The target is a DUF1318 domain-containing protein from Enterobacterales.

Target sequence: MKKRVLWLMAIGGLFSSMAMALTLDEAKTQGRLGETLSGYVAPVKQDAQTLELVSRINNGRSEQYQQVAQANHITIDQVARMAGQKLVARAQPGEYVRGINGQWLKK

Starting nanobody, numbered sequentially: QVQLQESGGGLVQPGGSLRLSCAASGFSLSSYTMYWVRQAPGEGREWVSVIQRVGGETYYADSVKGRFTIARDNVKNTLYLLMDSLKSDDTAVYYCAALVIRPGTMEYSRHWGQGTQVTVSS

Computed backbone of the complex, before any changes:
């Protein structure tokens, strides 16, 4: 059963946390996370907000990559790496990317 | 019925080691991003470590980096926190949690265990 969970501490606090959740584009612009050649984002800043966003983005991508992999009879890793090459190449100036050496590069 | 049960806490001297376990039932740990979180007396909950569902990457809070190790045993369906070089500041109730993300939304919830007490005292 799918259920929306509401924080009961303070209405403003709960909604503020959800309403202030960063979008992927905002987090990239702020340097909080970046694209990797694996096809998944990774945190540049390892605070709770960034880590939760990383998990949400990557879960969604994993579902998309799985659908593409199934449709094309290839592995999810192959799809993810193909996407990663494009996402890293398309990163905007000032955004972080991580290559095969595991080190962050600010474009 | 989904459950998380922590164990392995106890009293330990500074510099000591402990291994916490978090046994999952009713679901597979590998299907979720998993957290260790702690709460010291009079404090809010502080994240300690995470192992991401996708890619299995691990991350640690600065306060524990280099001393704690998160690990997952898919055969036993158990999450571990290996704690070395314990300090009095590590005294807390430790919880494991699964991050449950509603597909296609920004909504999420965490499914928590009951916690296990770790006390570091000389």
């Amino acid at each position: 059963m799918k259920k929306r969970v509401l924080w009961l501490m303070a209405i403003g606090g709960l909604f503020s946390s959800m309403a202030m959740a960063l979008t992927l584009d905002e987090a990239k612009t702020q340097g909080r996370l970046g694209e990797t050649l694996s096809g998944y984002v990774a945190p540049v800043k390892q605070d709770a907000q960034t880590l939760e966003l990383v998990s949400r983005i990557n879960n969604g991508r994993s579902e998309q990559y799985q659908q593409v992999a199934q449709a094309n009879h290839i592995t999810i890793d192959q799809v993810a790496r193909m996407a990663g090459q494009k996402l890293v190449a398309r990163a905007q100036p000032g955004e972080y990317v991580r290559g095969i050496n595991g080190q962050w590069l600010k474009k | 019925q989904v459950q998380l049960q922590e164990s392995g806490g106890g009293l330990v001297q500074p510099g000591g080691s402990l291994r916490l376990s978090c046994a999952a039932s009713g679901f597979s740990l590998s299907s979720y991003t998993m957290y260790w979180v702690r709460q010291a007396p009079g404090e809010g909950r502080e994240w300690v470590s995470v192992i991401q569902r996708v890619g299995g990457e691990t991350y640690y809070a600065d306060s524990v980096k280099g001393r704690f190790t998160i690990a997952r045993d898919n055969v036993k369906n158990t999450l571990y926190l290996l704690m070395d070089s314990l300090k009095s500041d590590d005294t807390a109730v430790y919880y494991c949690a699964a991050l449950v993300i509603r597909p296609g939304t920004m909504e999420y919830s965490r499914h928590w265990g009951q916690g296990t007490q770790v006390t570091v005292s000389s």

Every structure and binding effect described here is a computed prediction, not a measurement.

## Design 1: Y59N

Y59N, placed in the starting nanobody, shifts predicted binding unfavorably. This CDR2 tyrosine lies against target P43, Q46 and L51, and with asparagine there the binder can't be placed reliably. A small polar side chain probably can't cover the same patch. The starting sequence remains the incumbent.

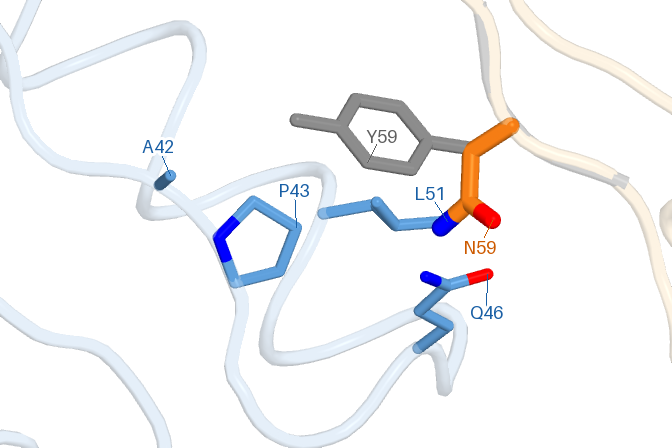
Y59N overlaid on the earlier pose, with the old side chain gray, the new one orange, and target A42, P43, Q46 and L51 blue. These views use one predicted model apiece and draw its polar contacts as dashes; the text follows the consensus of the predictions, so the two can differ.

## Design 2: G55L

The model suggests that G55L enhances recognition of the target. The CDR2 glycine has no consistent partner, while leucine rests against target Y40 in a shifted pose. Covering that aromatic ring with a hydrophobic side chain is the likely gain, and this design becomes the incumbent.

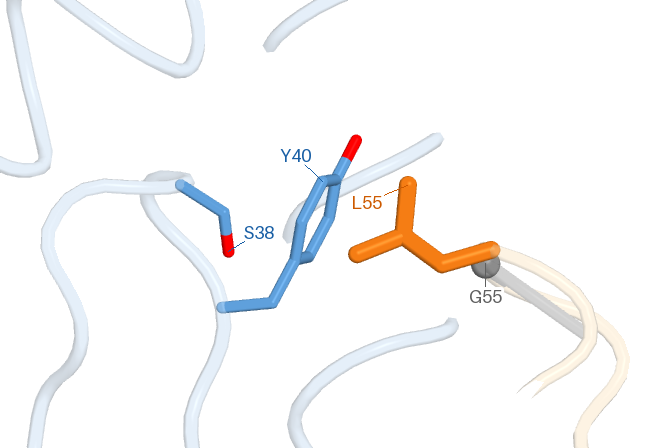
G55L beside target S38 and Y40.

## Design 3: Y59W

If the incumbent acquires Y59W, the complex is expected to be far less stable. No trustworthy pose emerges to show what becomes of the tyrosine's contacts with target P43, Q46 and L51. Since both a smaller residue and a larger aromatic lose, the site seems to need something close to tyrosine's size and shape.

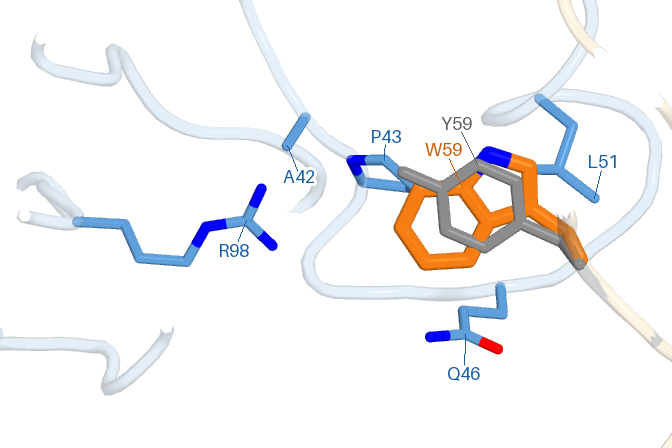
Y59W overlaid on the earlier pose, with target P43, Q46, L51 and R98.

## Design 4: Q52M

Q52M comes out as probably tighter than the incumbent in the prediction. The CDR2 glutamine hydrogen-bonds to target S55 and the backbone of L51. Methionine gives up those bonds and nestles against target L51, V54 and S55, while the pose adjusts and binder R53 settles against target N59. This partly greasy stretch of helix appears to reward nonpolar contact, and M52 is carried forward.

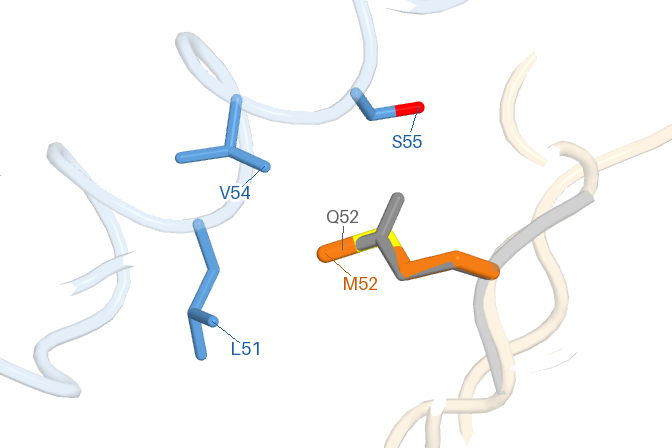
Q52M with target L51, V54 and S55, the old binder overlaid on the new pose.

## Design 5: M52E

What M52E does, basically, is cut predicted binding sharply. Where methionine fits against target L51, V54 and S55, glutamate only grazes V54, S55 and N58. The pose moves, and packing is lost between binder V50 and target L51, and between binder R53 and target N59. A carboxylate is probably costly to bury here, so methionine stays.

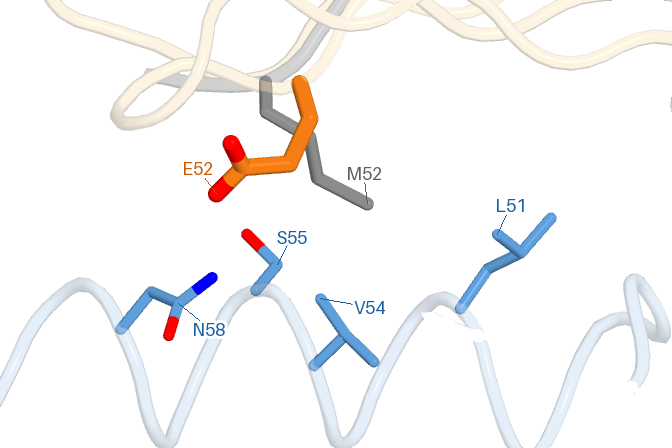
M52E facing target L51, V54, S55 and N58.

## Design 6: T33N

Compared with the incumbent, T33N is predicted to bind far worse. The CDR1 threonine both hydrogen-bonds to target S55 and sits snugly against it, whereas asparagine keeps only the bond. As the pose shifts, binder V50, M52 and R53 lose their packing with target L51, V54 and N59, respectively. Threonine's compact, branched shape may be what lets these neighbors seat properly.

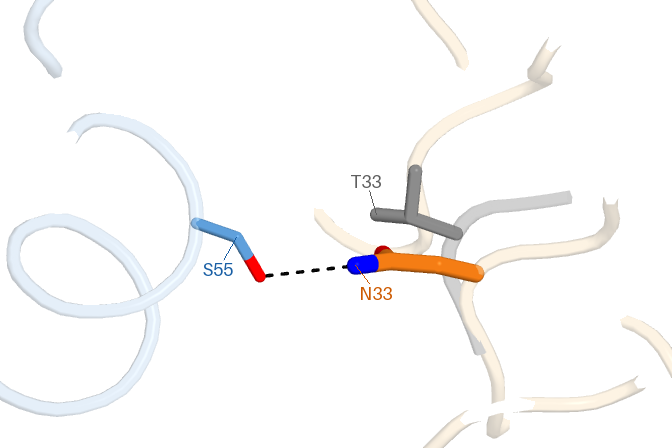
T33N next to target S55.

## Design 7: Y108E

Y108E, placed in the incumbent, leaves predicted binding about where it was. The CDR3 tyrosine leans on target R56 and hydrogen-bonds to it and to the backbone of target E52. In a shifted pose, glutamate forms a salt bridge with R56 but also sits near the negative E52. Attraction and repulsion plausibly offset each other, and the swap isn't kept.

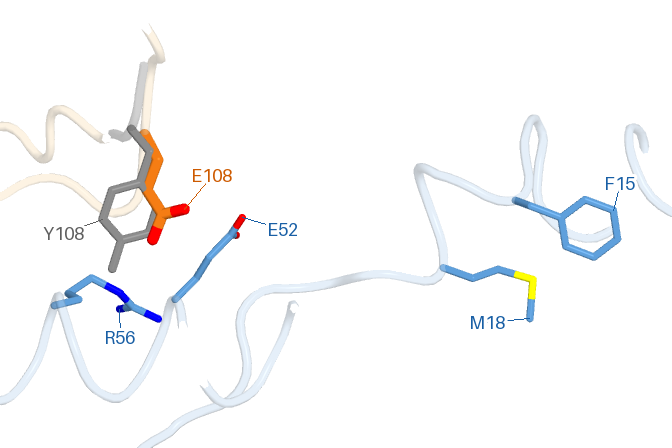
Y108E among target F15, M18, E52 and R56.

## Design 8: R53L

Modelling suggests that R53L badly hinders recognition of the target. The CDR2 arginine lies against target N59 and hydrogen-bonds to it. Leucine touches target S55 and N59 but can't make that bond, and the altered pose takes binder V54 off target N58. Nonpolar contact alone seems insufficient here.

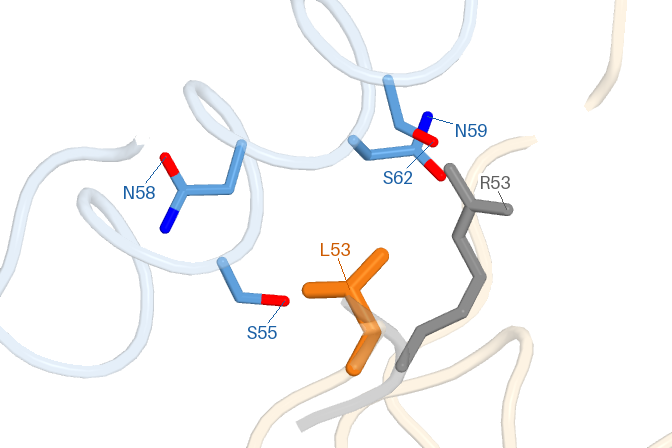
R53L with target S55, N58, N59 and S62.

## Design 9: R110Y

With R110Y in the binder, the complex is expected to be more stable. The CDR3 arginine forms a salt bridge with target E52; tyrosine hydrogen-bonds to E52 instead and adds contact with target F15. In the new pose, binder R53 gains a hydrogen bond to target S62 and loses its packing against N59. Tyrosine probably wins by serving both an aromatic and a polar neighbor. This is the new incumbent.

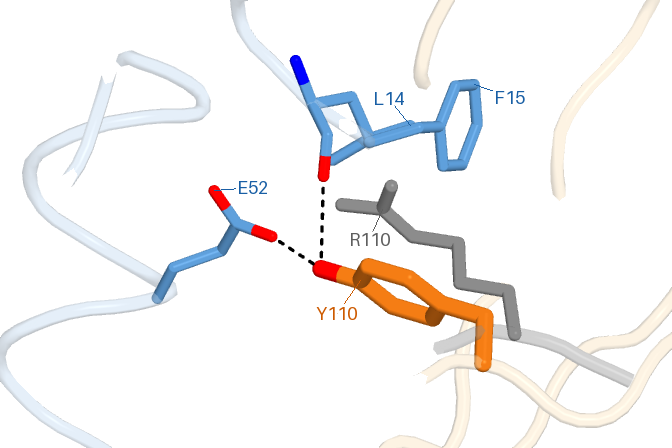
R110Y near target L14, F15 and E52.

## Design 10: Y110I

Y110I is flagged by the model as probably looser than the incumbent. Tyrosine's contact with target F15 and its bond to E52 both disappear, and isoleucine finds no lasting partner. Being hydrophobic apparently isn't enough without the ring's reach or its hydroxyl.

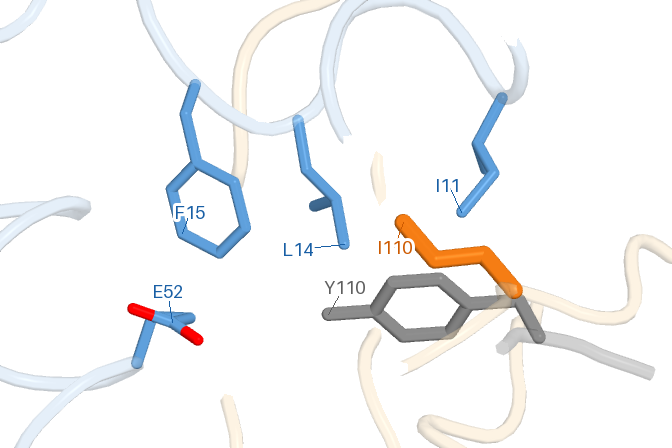
Y110I with target I11, L14, F15 and E52.

## Design 11: V54A

The upshot of V54A is a large drop in predicted binding. The binder's CDR2 valine touches target Y40 and N58, but alanine reaches only Y40. The pose shifts, and binder R53 loses its bond to target S62. Valine's methyl groups probably fill the space between the target's strand and helix.

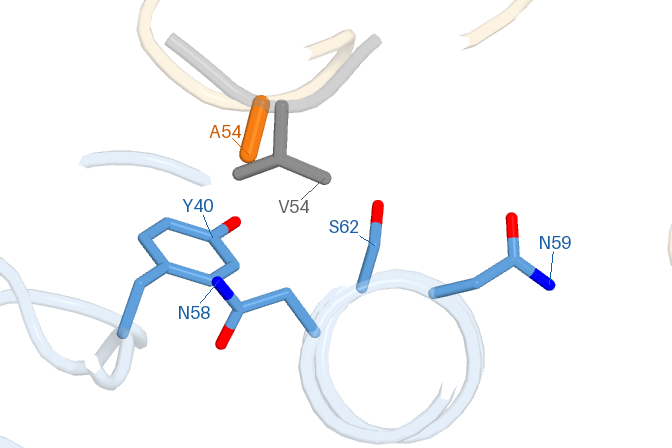
V54A amid target Y40, N58, N59 and S62.

## Design 12: V54S

Set against the incumbent, V54S has far worse computed binding. Serine likewise keeps target Y40 and loses N58. The binder moves, breaking both the bond from its R53 to target S62 and the salt bridge from its E57 to target R98. A hydroxyl seems no substitute for valine's bulk, so V54 stays.

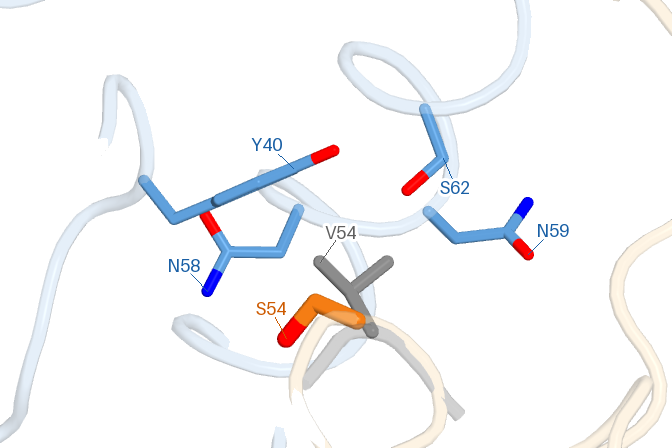
V54S amid target Y40, N58, N59 and S62.

## Design 13: V50T

Putting V50T into the incumbent shifts predicted binding unfavorably. This CDR2 valine presses against target L51, which threonine only brushes, and in the shifted pose binder M106 stops packing against target R56. Valine and threonine are similar in shape, which points to polarity beside the target leucine as the problem.

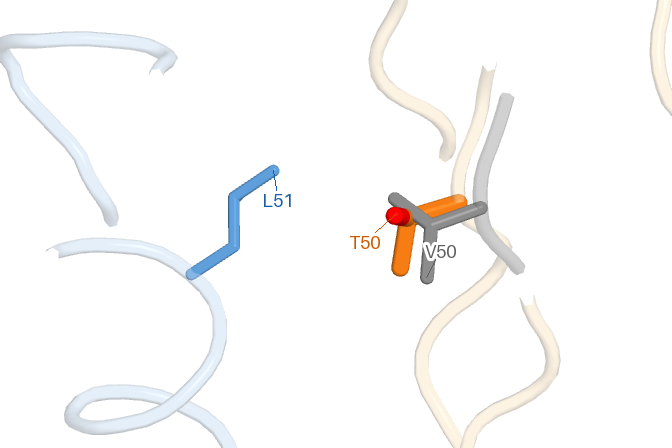
V50T opposite target L51.

## Design 14: R53L with Y110 present

The model suggests that R53L, now in the Y110 background, again strongly hinders recognition. Here arginine hydrogen-bonds to target N59 and S62, while leucine hardly reaches N59. The pose changes and brings binder W47 onto target F15 and binder Y108 onto target G12, but those gains apparently can't pay for the lost bonds.

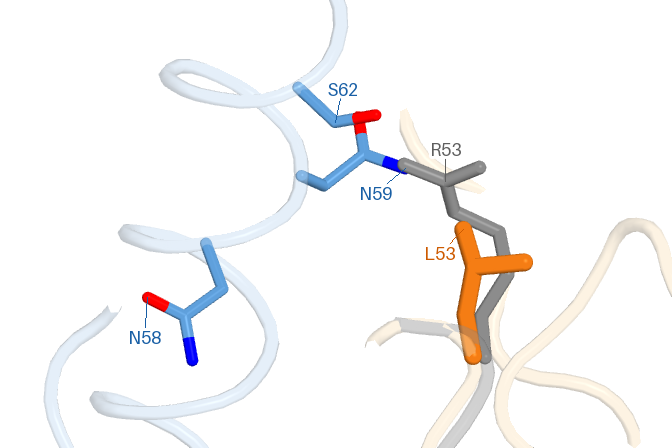
R53L with target N58, N59 and S62.

## Design 15: E107G

Should the binder acquire E107G, the complex is predicted to be about as stable as before. The CDR3 glutamate has no persistent contact, and glycine just skims target R56. The pose shifts, binder I101 trades target N59 for S55, and binder R53 loses its bond to target S62. The contacts don't explain why this evens out. The incumbent keeps E107.

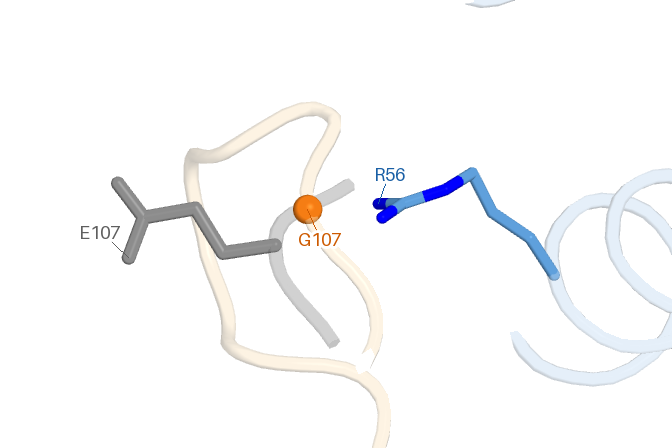
E107G near target R56, the old binder overlaid on the new pose.

## Design 16: G104Q

G104Q is predicted to be looser than the incumbent. The backbone of this CDR3 glycine hydrogen-bonds to target E63, whereas glutamine holds no contact, and the shifted pose also breaks the bond from binder R53 to target S62. Glycine may allow a loop shape that glutamine disfavors.

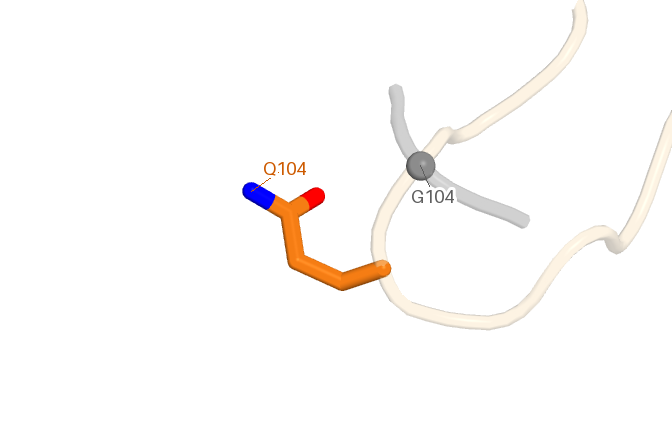
G104Q, with the old binder overlaid on the new pose and no target residue near enough to draw.

## The resulting binder

The best design overall is Q52M/G55L/R110Y. It is predicted to bind far better than the start, with a confidently modelled interface.

Final sequence: QVQLQESGGGLVQPGGSLRLSCAASGFSLSSYTMYWVRQAPGEGREWVSVIMRVLGETYYADSVKGRFTIARDNVKNTLYLLMDSLKSDDTAVYYCAALVIRPGTMEYSYHWGQGTQVTVSS

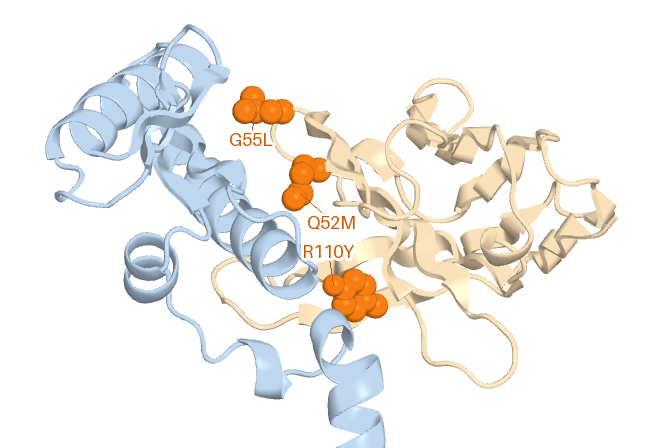
The whole final complex, with the target pale blue, the binder pale orange and the Q52M/G55L/R110Y side chains as orange spheres.

## What this target wants

The predictions favor a CDR2 with well-fitted nonpolar contacts: binder V50 and M52 around target L51, binder V54 between target Y40 and N58, and binder L55 on Y40. Binder position 59 does best with tyrosine over target P43, Q46 and L51. In CDR3, tyrosine at 110 suits both target F15 and E52.

They also favor keeping the hydrogen bonds along the target helix, from binder T33 to S55, binder R53 to N59 and S62, and the binder G104 backbone to E63. Binder E57 pairs with target R98, though no swap tests it directly. Binder positions 107 and 108 each tolerate the one swap tried.

The changes to avoid in the binder, going by these predictions, are polarity at 50, negative charge at 52, smaller residues at 54, aliphatic replacements at 53 or 110, a big size change at 59, and longer amide side chains at 33 or 104.